Scientist: The target is a putative bacterial pterin-4-alpha-carbinolamine dehydratase: MTIQPASDQHLQAFLNSHPHWTVHNQKLHGQWVFENFVQAFAFMTAVALTAEAANHHPDWSNQYQRVTIDLTTHEAGGITQRDFELAEQIDRIVDHFQQGK

The starting design is an 86-residue minibinder: MNKERLLEELAELIRYYGVDEDDEDSEIAEAVAGGGIMALALLFPDMSEEEIKEEVKKTLDEHGIDAEKVMRYYERFMERLRKARQ

Modelled complex:
């Protein structure tokens, strides 16, 4: 089953309405800094369960209180609606943490 | 989205990271319990926090995991989170 990459128009609309996400190396890219490592790891745990529920998983890394997330749909060769949906869920998770400044 | 599957996944994470161990100061245990239960509440908004906690406790009991200890870690996480948000 083949899902297609989002059109440039759909991608731009998403970016305009979701300012925490950018495009980096043809993936949705987001980075957040939390108050401490415990908050960052708790955020990652919440994202992990959400990704598992969606059967769609991020490329990501963590350095102390910083979490970097890249989203793409590998089988489509680019960013798809599945990436947009997971990104929106991640934004909701971030809101609950009141991401540290 | 299958609630029962997600409850099982959380139980596996708790076992893997040793949240039910005797280490009362584990930061990882707090993070896993806190982040995991929070995610379930976000994924199932029609359920109250109490209903989510009861489902988690039930699943942990079925797996022989000390649910009361896990809930103490969750409450510590929530307390820290509320303070950070002030």
């Amino acid at each position: 089953m083949t899902i297609q990459p989002a059109s440039d128009q759909h991608l731009q609309a998403f970016l305009n309405s979701h300012p925490h996400w950018t495009v980096h190396n043809q993936k949705l890219h987001g980075q957040w800094v939390f108050e401490n490592f415990v908050q960052a790891f708790a955020f990652m745990t919440a994202v992990a369960l959400t990704a598992e529920a969606a059967n769609h998983h991020p490329d990501w890394s963590n350095q102390y209180q910083r979490v970097t997330i890249d989203l793409t749909t590998h089988e489509a060769g680019g960013i798809t609606q599945r990436d947009f949906e997971l990104a929106e869920q991640i934004d909701r998770i971030v809101d609950h943490f009141q991401q540290g400044k | 989205m299958n609630k029962e599957r997600l409850l099982e996944e959380l139980a596996e994470l708790i076992r893997y990271y040793g949240v039910d161990e005797d280490d009362e100061d584990s930061e990882i245990a707090e993070a896993v319990a806190g982040g995991g239960i929070m995610a379930l509440a976000l994924l199932f908004p029609d359920m109250s926090e109490e209903e989510i906690k009861e489902e988690v406790k039930k699943t942990l009991d079925e797996h022989g995991i000390d649910a009361e200890k896990v809930m103490r870690y969750y409450e510590r996480f929530m307390e820290r989170l509320r303070k950070a948000r002030q």

What does the site look like?

Colleague: It is mostly helical. The target's F37, V38, F41, A42, A46, L49, I93 and F97 offer a hydrophobic surface, with polar residues such as Q39, T50, E52 and H96 alongside. The binder lays helix 2 across it, flanked by helices 1 and 4. Nothing here is measured: all structures and effects come from prediction.

Scientist: I'll compare each mutant with the parent, the best design so far. Is G36S/R85F a stronger binder, a weaker one, or no different?

Colleague: Much weaker, by prediction. In the parent, the binder's G36 grazes the target's T45 and L49, while its R85 skims the target's H96 and F97. The mutant has no reliable placement. Serine may crowd a tight spot on helix 2, or phenylalanine may fit poorly on helix 4.

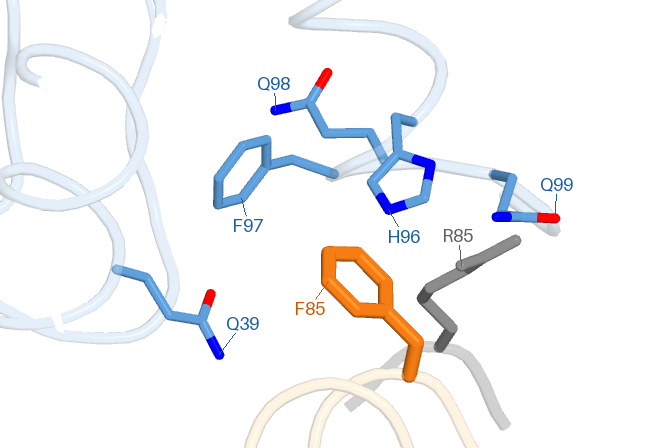
R85F near the target's H96, F97 and Q98, with the old side chain gray, the new one orange and target residues blue. Throughout, dashed lines are the polar contacts of just the one model drawn; some don't hold up in repeat predictions, and the text doesn't count them.

Scientist: Would you rate E30M positive, negative or null for affinity?

Colleague: Negative, the model suggests. The binder's E30, on helix 2, only brushes the target's V38. Methionine might seem a better neighbour for valine, but the pose becomes uncertain, and that faint contact doesn't explain why.

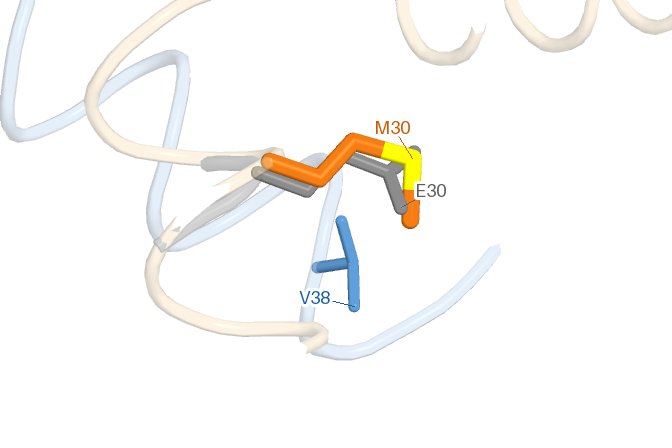
E30M beside the target's V38.

Scientist: What does A84S/R85L do to binding strength?

Colleague: Predicted strength increases. On helix 4, A84 hardly reached the target's E35, whereas S84 hydrogen-bonds to the target's Q39 and makes a backbone hydrogen bond with its K101. L85 trades arginine's glancing contacts for a seat against the target's Q98, and the binder's F77 gains the target's V38. A small hydroxyl and a compact hydrophobe seem to suit this edge, though their contributions can't be separated. This becomes the parent.

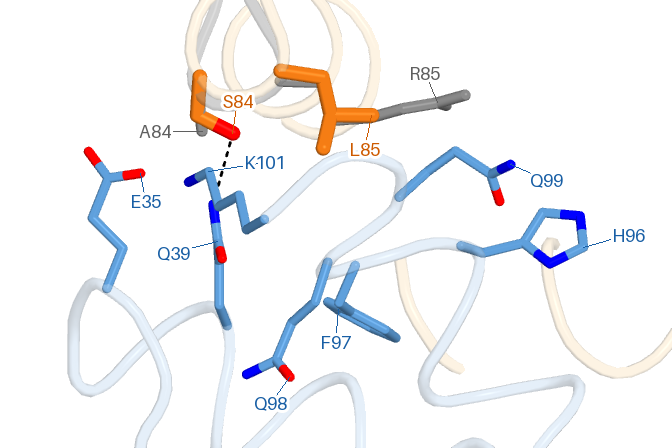
A84S/R85L with the target's Q39, Q98 and K101.

Scientist: Where does E27A/A31Q fall: stronger, weaker or unchanged?

Colleague: It is modelled as far weaker. The binder's E27 leans on the target's V38, and its A31 nestles among the target's V38, F41 and A42. The mutant has no trustworthy pose. Glutamine is probably too large and polar for that niche, though trimming E27 could also cost something.

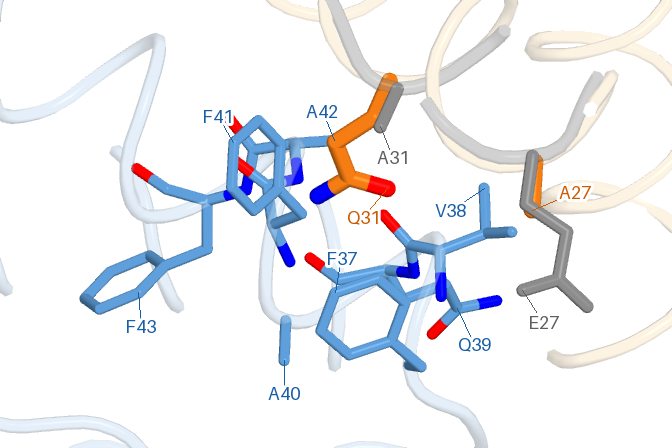
E27A/A31Q laid onto the parent's pose, near the target's V38, F41 and A42.

Scientist: How does E9R/L42M rate for affinity?

Colleague: Strongly positive, in the prediction. On helix 1, E9 put a negative charge beside the target's E52, and R9 turns that into a salt bridge. On helix 2, M42 keeps leucine's contacts with the target's I93 and H96 and also reaches its R92. The binder's L6 and L10 gain the target's E52 and L49, respectively. Relieved repulsion and methionine's flexible reach may both help. Both changes carry forward.

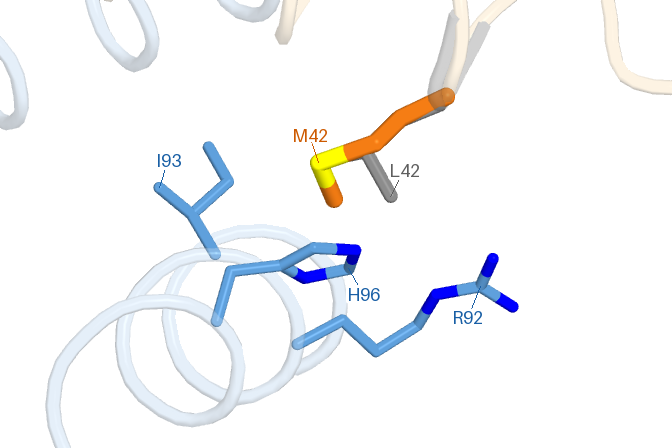
L42M against the target's R92, I93 and H96.

Scientist: What is the impact of E30M/S84N?

Colleague: Computed binding strength drops sharply. The binder's E30 now rests against the target's V38, and methionine loosens that contact. N84 loses serine's hydrogen bond to the target's Q39 and merely skims it and E35. Asparagine is polar too, but its geometry may be unsuitable. E30M was already unfavorable alone, so N84 can't take all the blame.

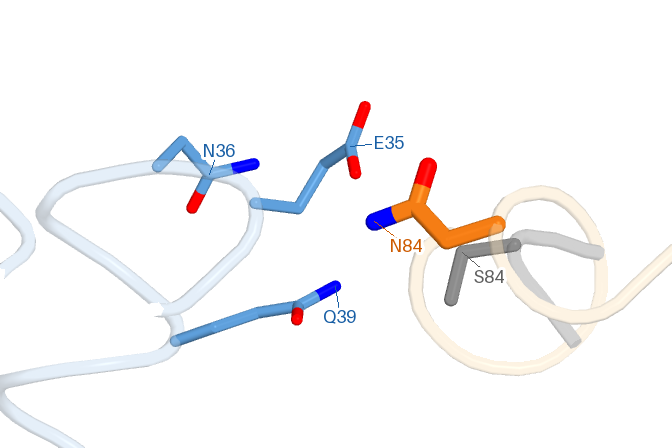
S84N near the target's E35 and Q39.

Scientist: Stronger, weaker or the same for E27I/V32T?

Colleague: Much weaker is the prediction. The binder's E27 and V32 lie against the target's V38 and F41, respectively, and the mutant can't be placed with confidence. Threonine resembles valine in shape but would bring a hydroxyl to an aromatic face. Branched isoleucine may also sit badly at 27.

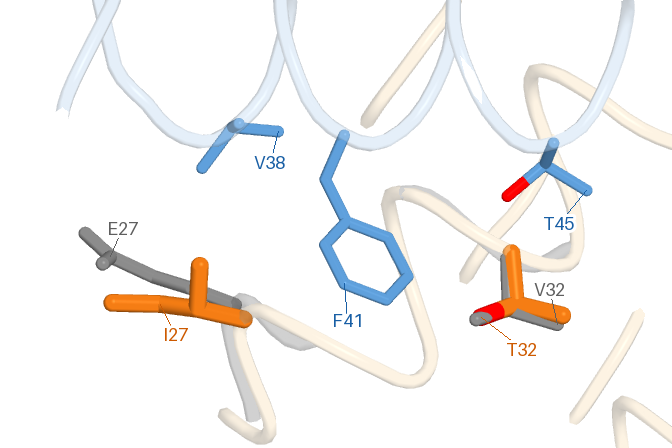
E27I/V32T with the target's V38, F41 and T45.

Scientist: Positive, negative or null for A31V/L43V?

Colleague: Very negative, as modelled. The binder's A31 fits against the target's V38, F41 and A42, and its L43 spans the target's T50 and A53. No dependable pose emerges. Valine adds bulk at one position and removes reach at the other, and beta-branching at both could strain helix 2.

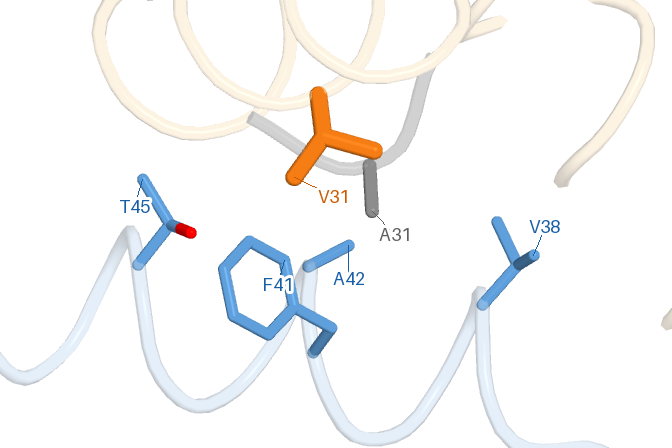
A31V among the target's V38, F41 and A42.

Scientist: How does R9H/L43H affect binding strength?

Colleague: It is predicted to fall steeply. H9 still touches the target's E52, but the salt bridge goes, as might be expected of a shorter, mostly neutral side chain. H43 hydrogen-bonds to the target's T50 but loses its A53. The binder's L6 shifts from the target's E52 to L49, which the binder's L13 also meets. The new contacts apparently don't repay the losses.

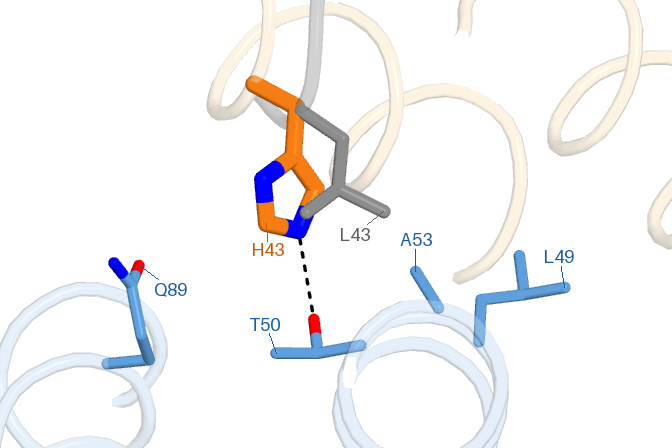
L43H near the target's L49, T50 and A53.

Scientist: Which way does I14L go: stronger, weaker or neither?

Colleague: Stronger, according to the model. Neither residue at this helix 1 position makes steady contact with the target, and the binder's L10 actually loosens from the target's L49, so contacts don't explain it. Leucine favors helices more than isoleucine does and may settle the binder's own fold. This is the new parent.

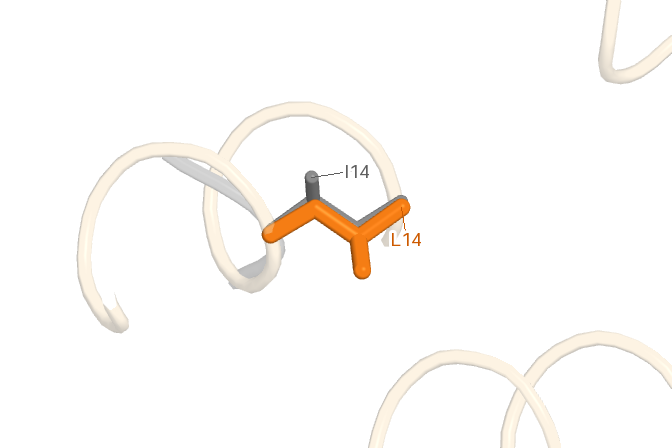
I14L, with no target residue close enough to be drawn.

Scientist: Your affinity rating for M42F/L81I?

Colleague: Heavily negative, in the model. F42 keeps the target's R92 and I93 and gains Q89, but lets go of H96. On helix 4, I81 retains the target's F97 and adds Q39, while the binder's R80 meets the target's V38. A rigid ring may follow this surface less well than methionine, or isoleucine may disturb its helix. Extra contacts alone don't ensure a better fit.

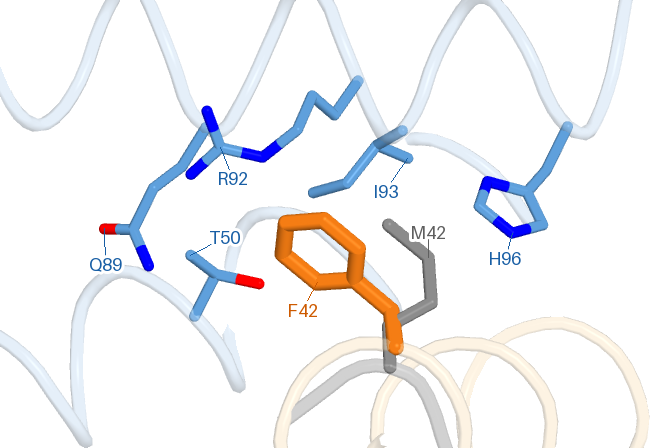
M42F with the target's Q89, R92, I93 and H96.

Scientist: What happens to binding strength with R9K/M42L?

Colleague: It is expected to decrease. The binder's R9 lies along the target's L49 and salt-bridges its E52, whereas K9 scarcely reaches either. L42 holds the target's I93 and H96 but gives up R92. The binder's L85 picks up the target's Q99, apparently without compensating. Both changes preserve the general chemistry, so reach and shape probably matter too.

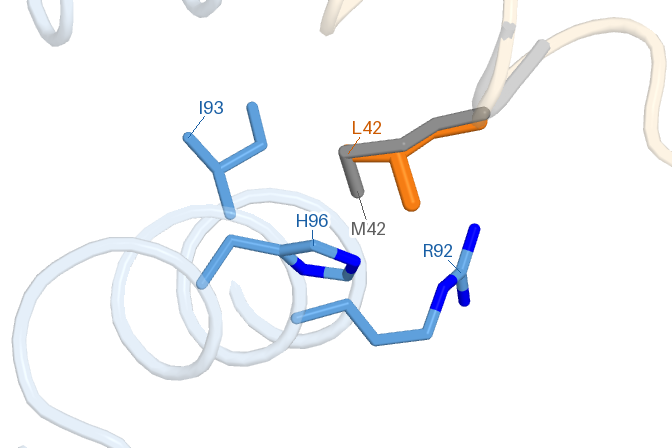
M42L beside the target's R92, I93 and H96.

Scientist: Is R5F/M38Q stronger, weaker or level?

Colleague: Far weaker, by prediction. F5 gives up helix 1's other salt bridge to the target's E52, and the binder's L6 loses that residue too. The binder's M38 lay against the target's H96 and F97. Q38 keeps F97 and hydrogen-bonds to H96, and the binder's L85 gains the target's Q99. Losing the charge pair, putting an amide beside an aromatic ring, or both could be responsible.

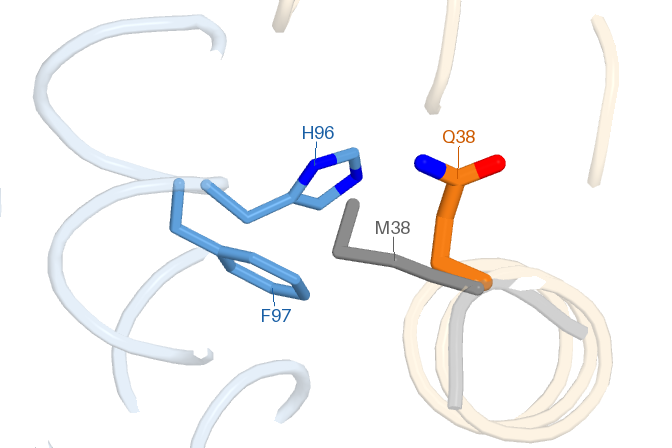
M38Q against the target's H96 and F97.

Scientist: And L10F/A31M: positive, negative or null?

Colleague: Strongly negative for predicted affinity. The binder's L10 only grazes the target's L49, while its A31 is tucked against the target's V38, F41 and A42. With both enlarged, the pose is unresolved. Methionine is hydrophobic and flexible, so if position 31 is the trouble, size is the likely cause. Phenylalanine might also crowd helix 1.

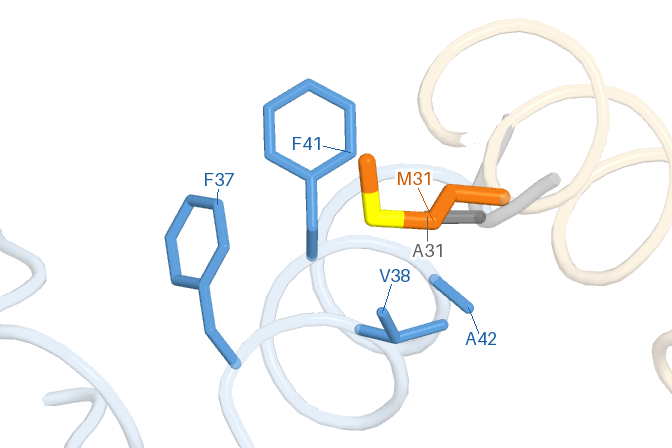
A31M near the target's V38, F41 and A42.

Scientist: What is the impact of L43V alone?

Colleague: Modelled binding strength decreases. The binder's V43 retains the target's A53 but loses T50. Histidine kept T50 and lost A53, so leucine seems to have the shape to cover both. This loss is milder than with A31V/L43V, hinting that A31V added harm there, although the parent differed.

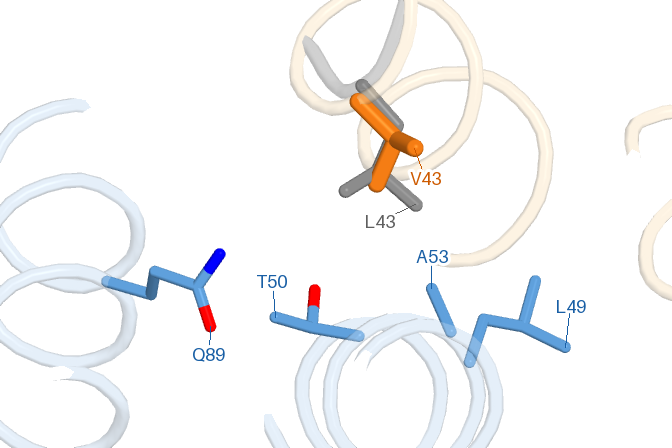
L43V with the target's T50 and A53.

Scientist: How would you sort L6V/A31V?

Colleague: As a much weaker predicted binder. The binder's L6 reaches the target's E52 and A53, which valine may be too short to do, and V31 would again press into the target's V38, F41 and A42. No convincing pose remains. Each of these enlargements at 31 loses the pose, though always alongside another change.

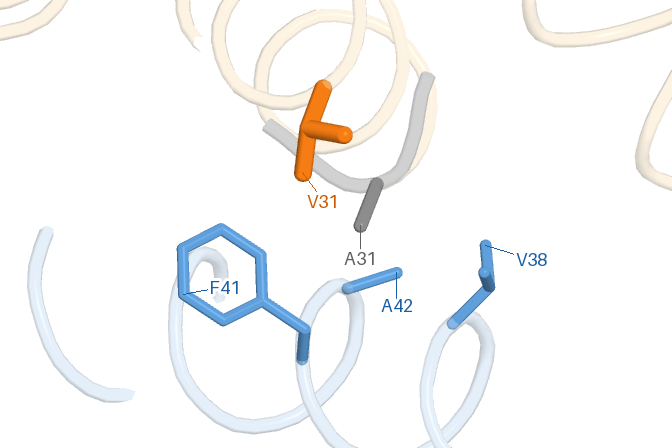
A31V beside the target's V38, F41 and A42.

Scientist: How do you rate I28V?

Colleague: Null for affinity, most likely, going by the prediction. On helix 2, V28 touches the target's F37 and F41 just as isoleucine does, so the extra carbon appears dispensable. The parent keeps I28.

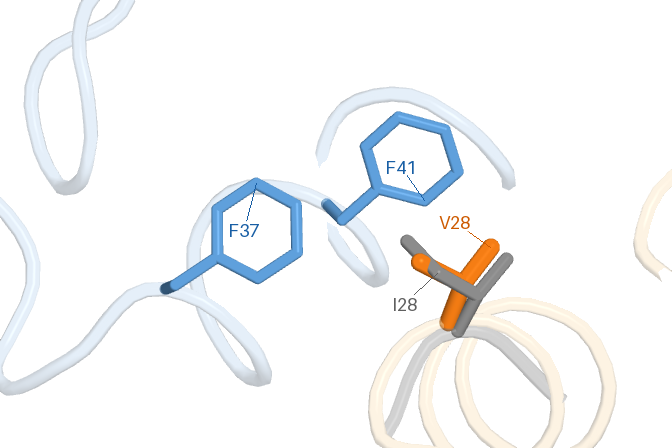
I28V against the target's F37 and F41.

Scientist: What does G35Q/F77M do to binding strength?

Colleague: It falls greatly, as computed. The binder's G35 passes over the target's A42, T45 and A46, while its F77 contacts the target's V38, A42 and F97. The mutant's placement is uncertain. Glycine's faint contacts may mark a close approach with no room for glutamine, and methionine may not replace the broad aromatic ring.

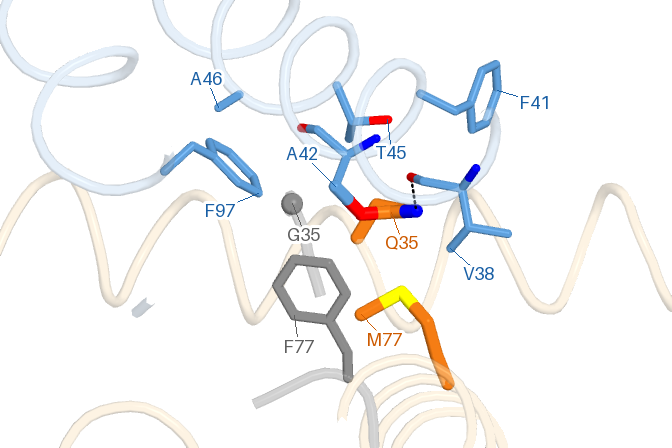
G35Q/F77M with the target's V38, A42, T45, A46 and F97.

Scientist: Which design is best overall?

Colleague: The one carrying E9R/I14L/L42M/A84S/R85L. It is predicted to bind far better than the start, with a confidently modelled interface: MNKERLLERLAELLRYYGVDEDDEDSEIAEAVAGGGIMALAMLFPDMSEEEIKEEVKKTLDEHGIDAEKVMRYYERFMERLRKSLQ

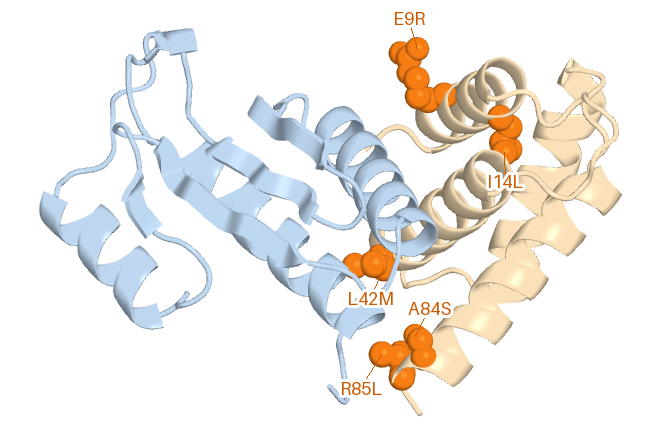
The whole final complex, with the target pale blue, the binder pale orange and side chains that differ from the start as orange spheres.

Scientist: So what does this target want from a binder?

Colleague: The predictions favor a close hydrophobic fit with polar anchors at the edges. On the binder, that means a branched hydrophobe at 28, V32 against the target's F41, M38 and F77 against its F97, M42 reaching its R92, I93 and H96, and L43 spanning its T50 and A53. Arginines at binder positions 5 and 9 suit the target's E52, while S84 and L85 suit its Q39 and Q98. Away from the interface, the binder's L14 is preferred.

They also favor keeping the binder's E30 and leaving A31, G35 and G36 small, though the evidence for those small residues comes from paired changes. They disfavor an acid facing the target's E52, extra bulk where helix 2 lies closest, shortening L43, and trading established packing or salt bridges for a new hydrogen bond.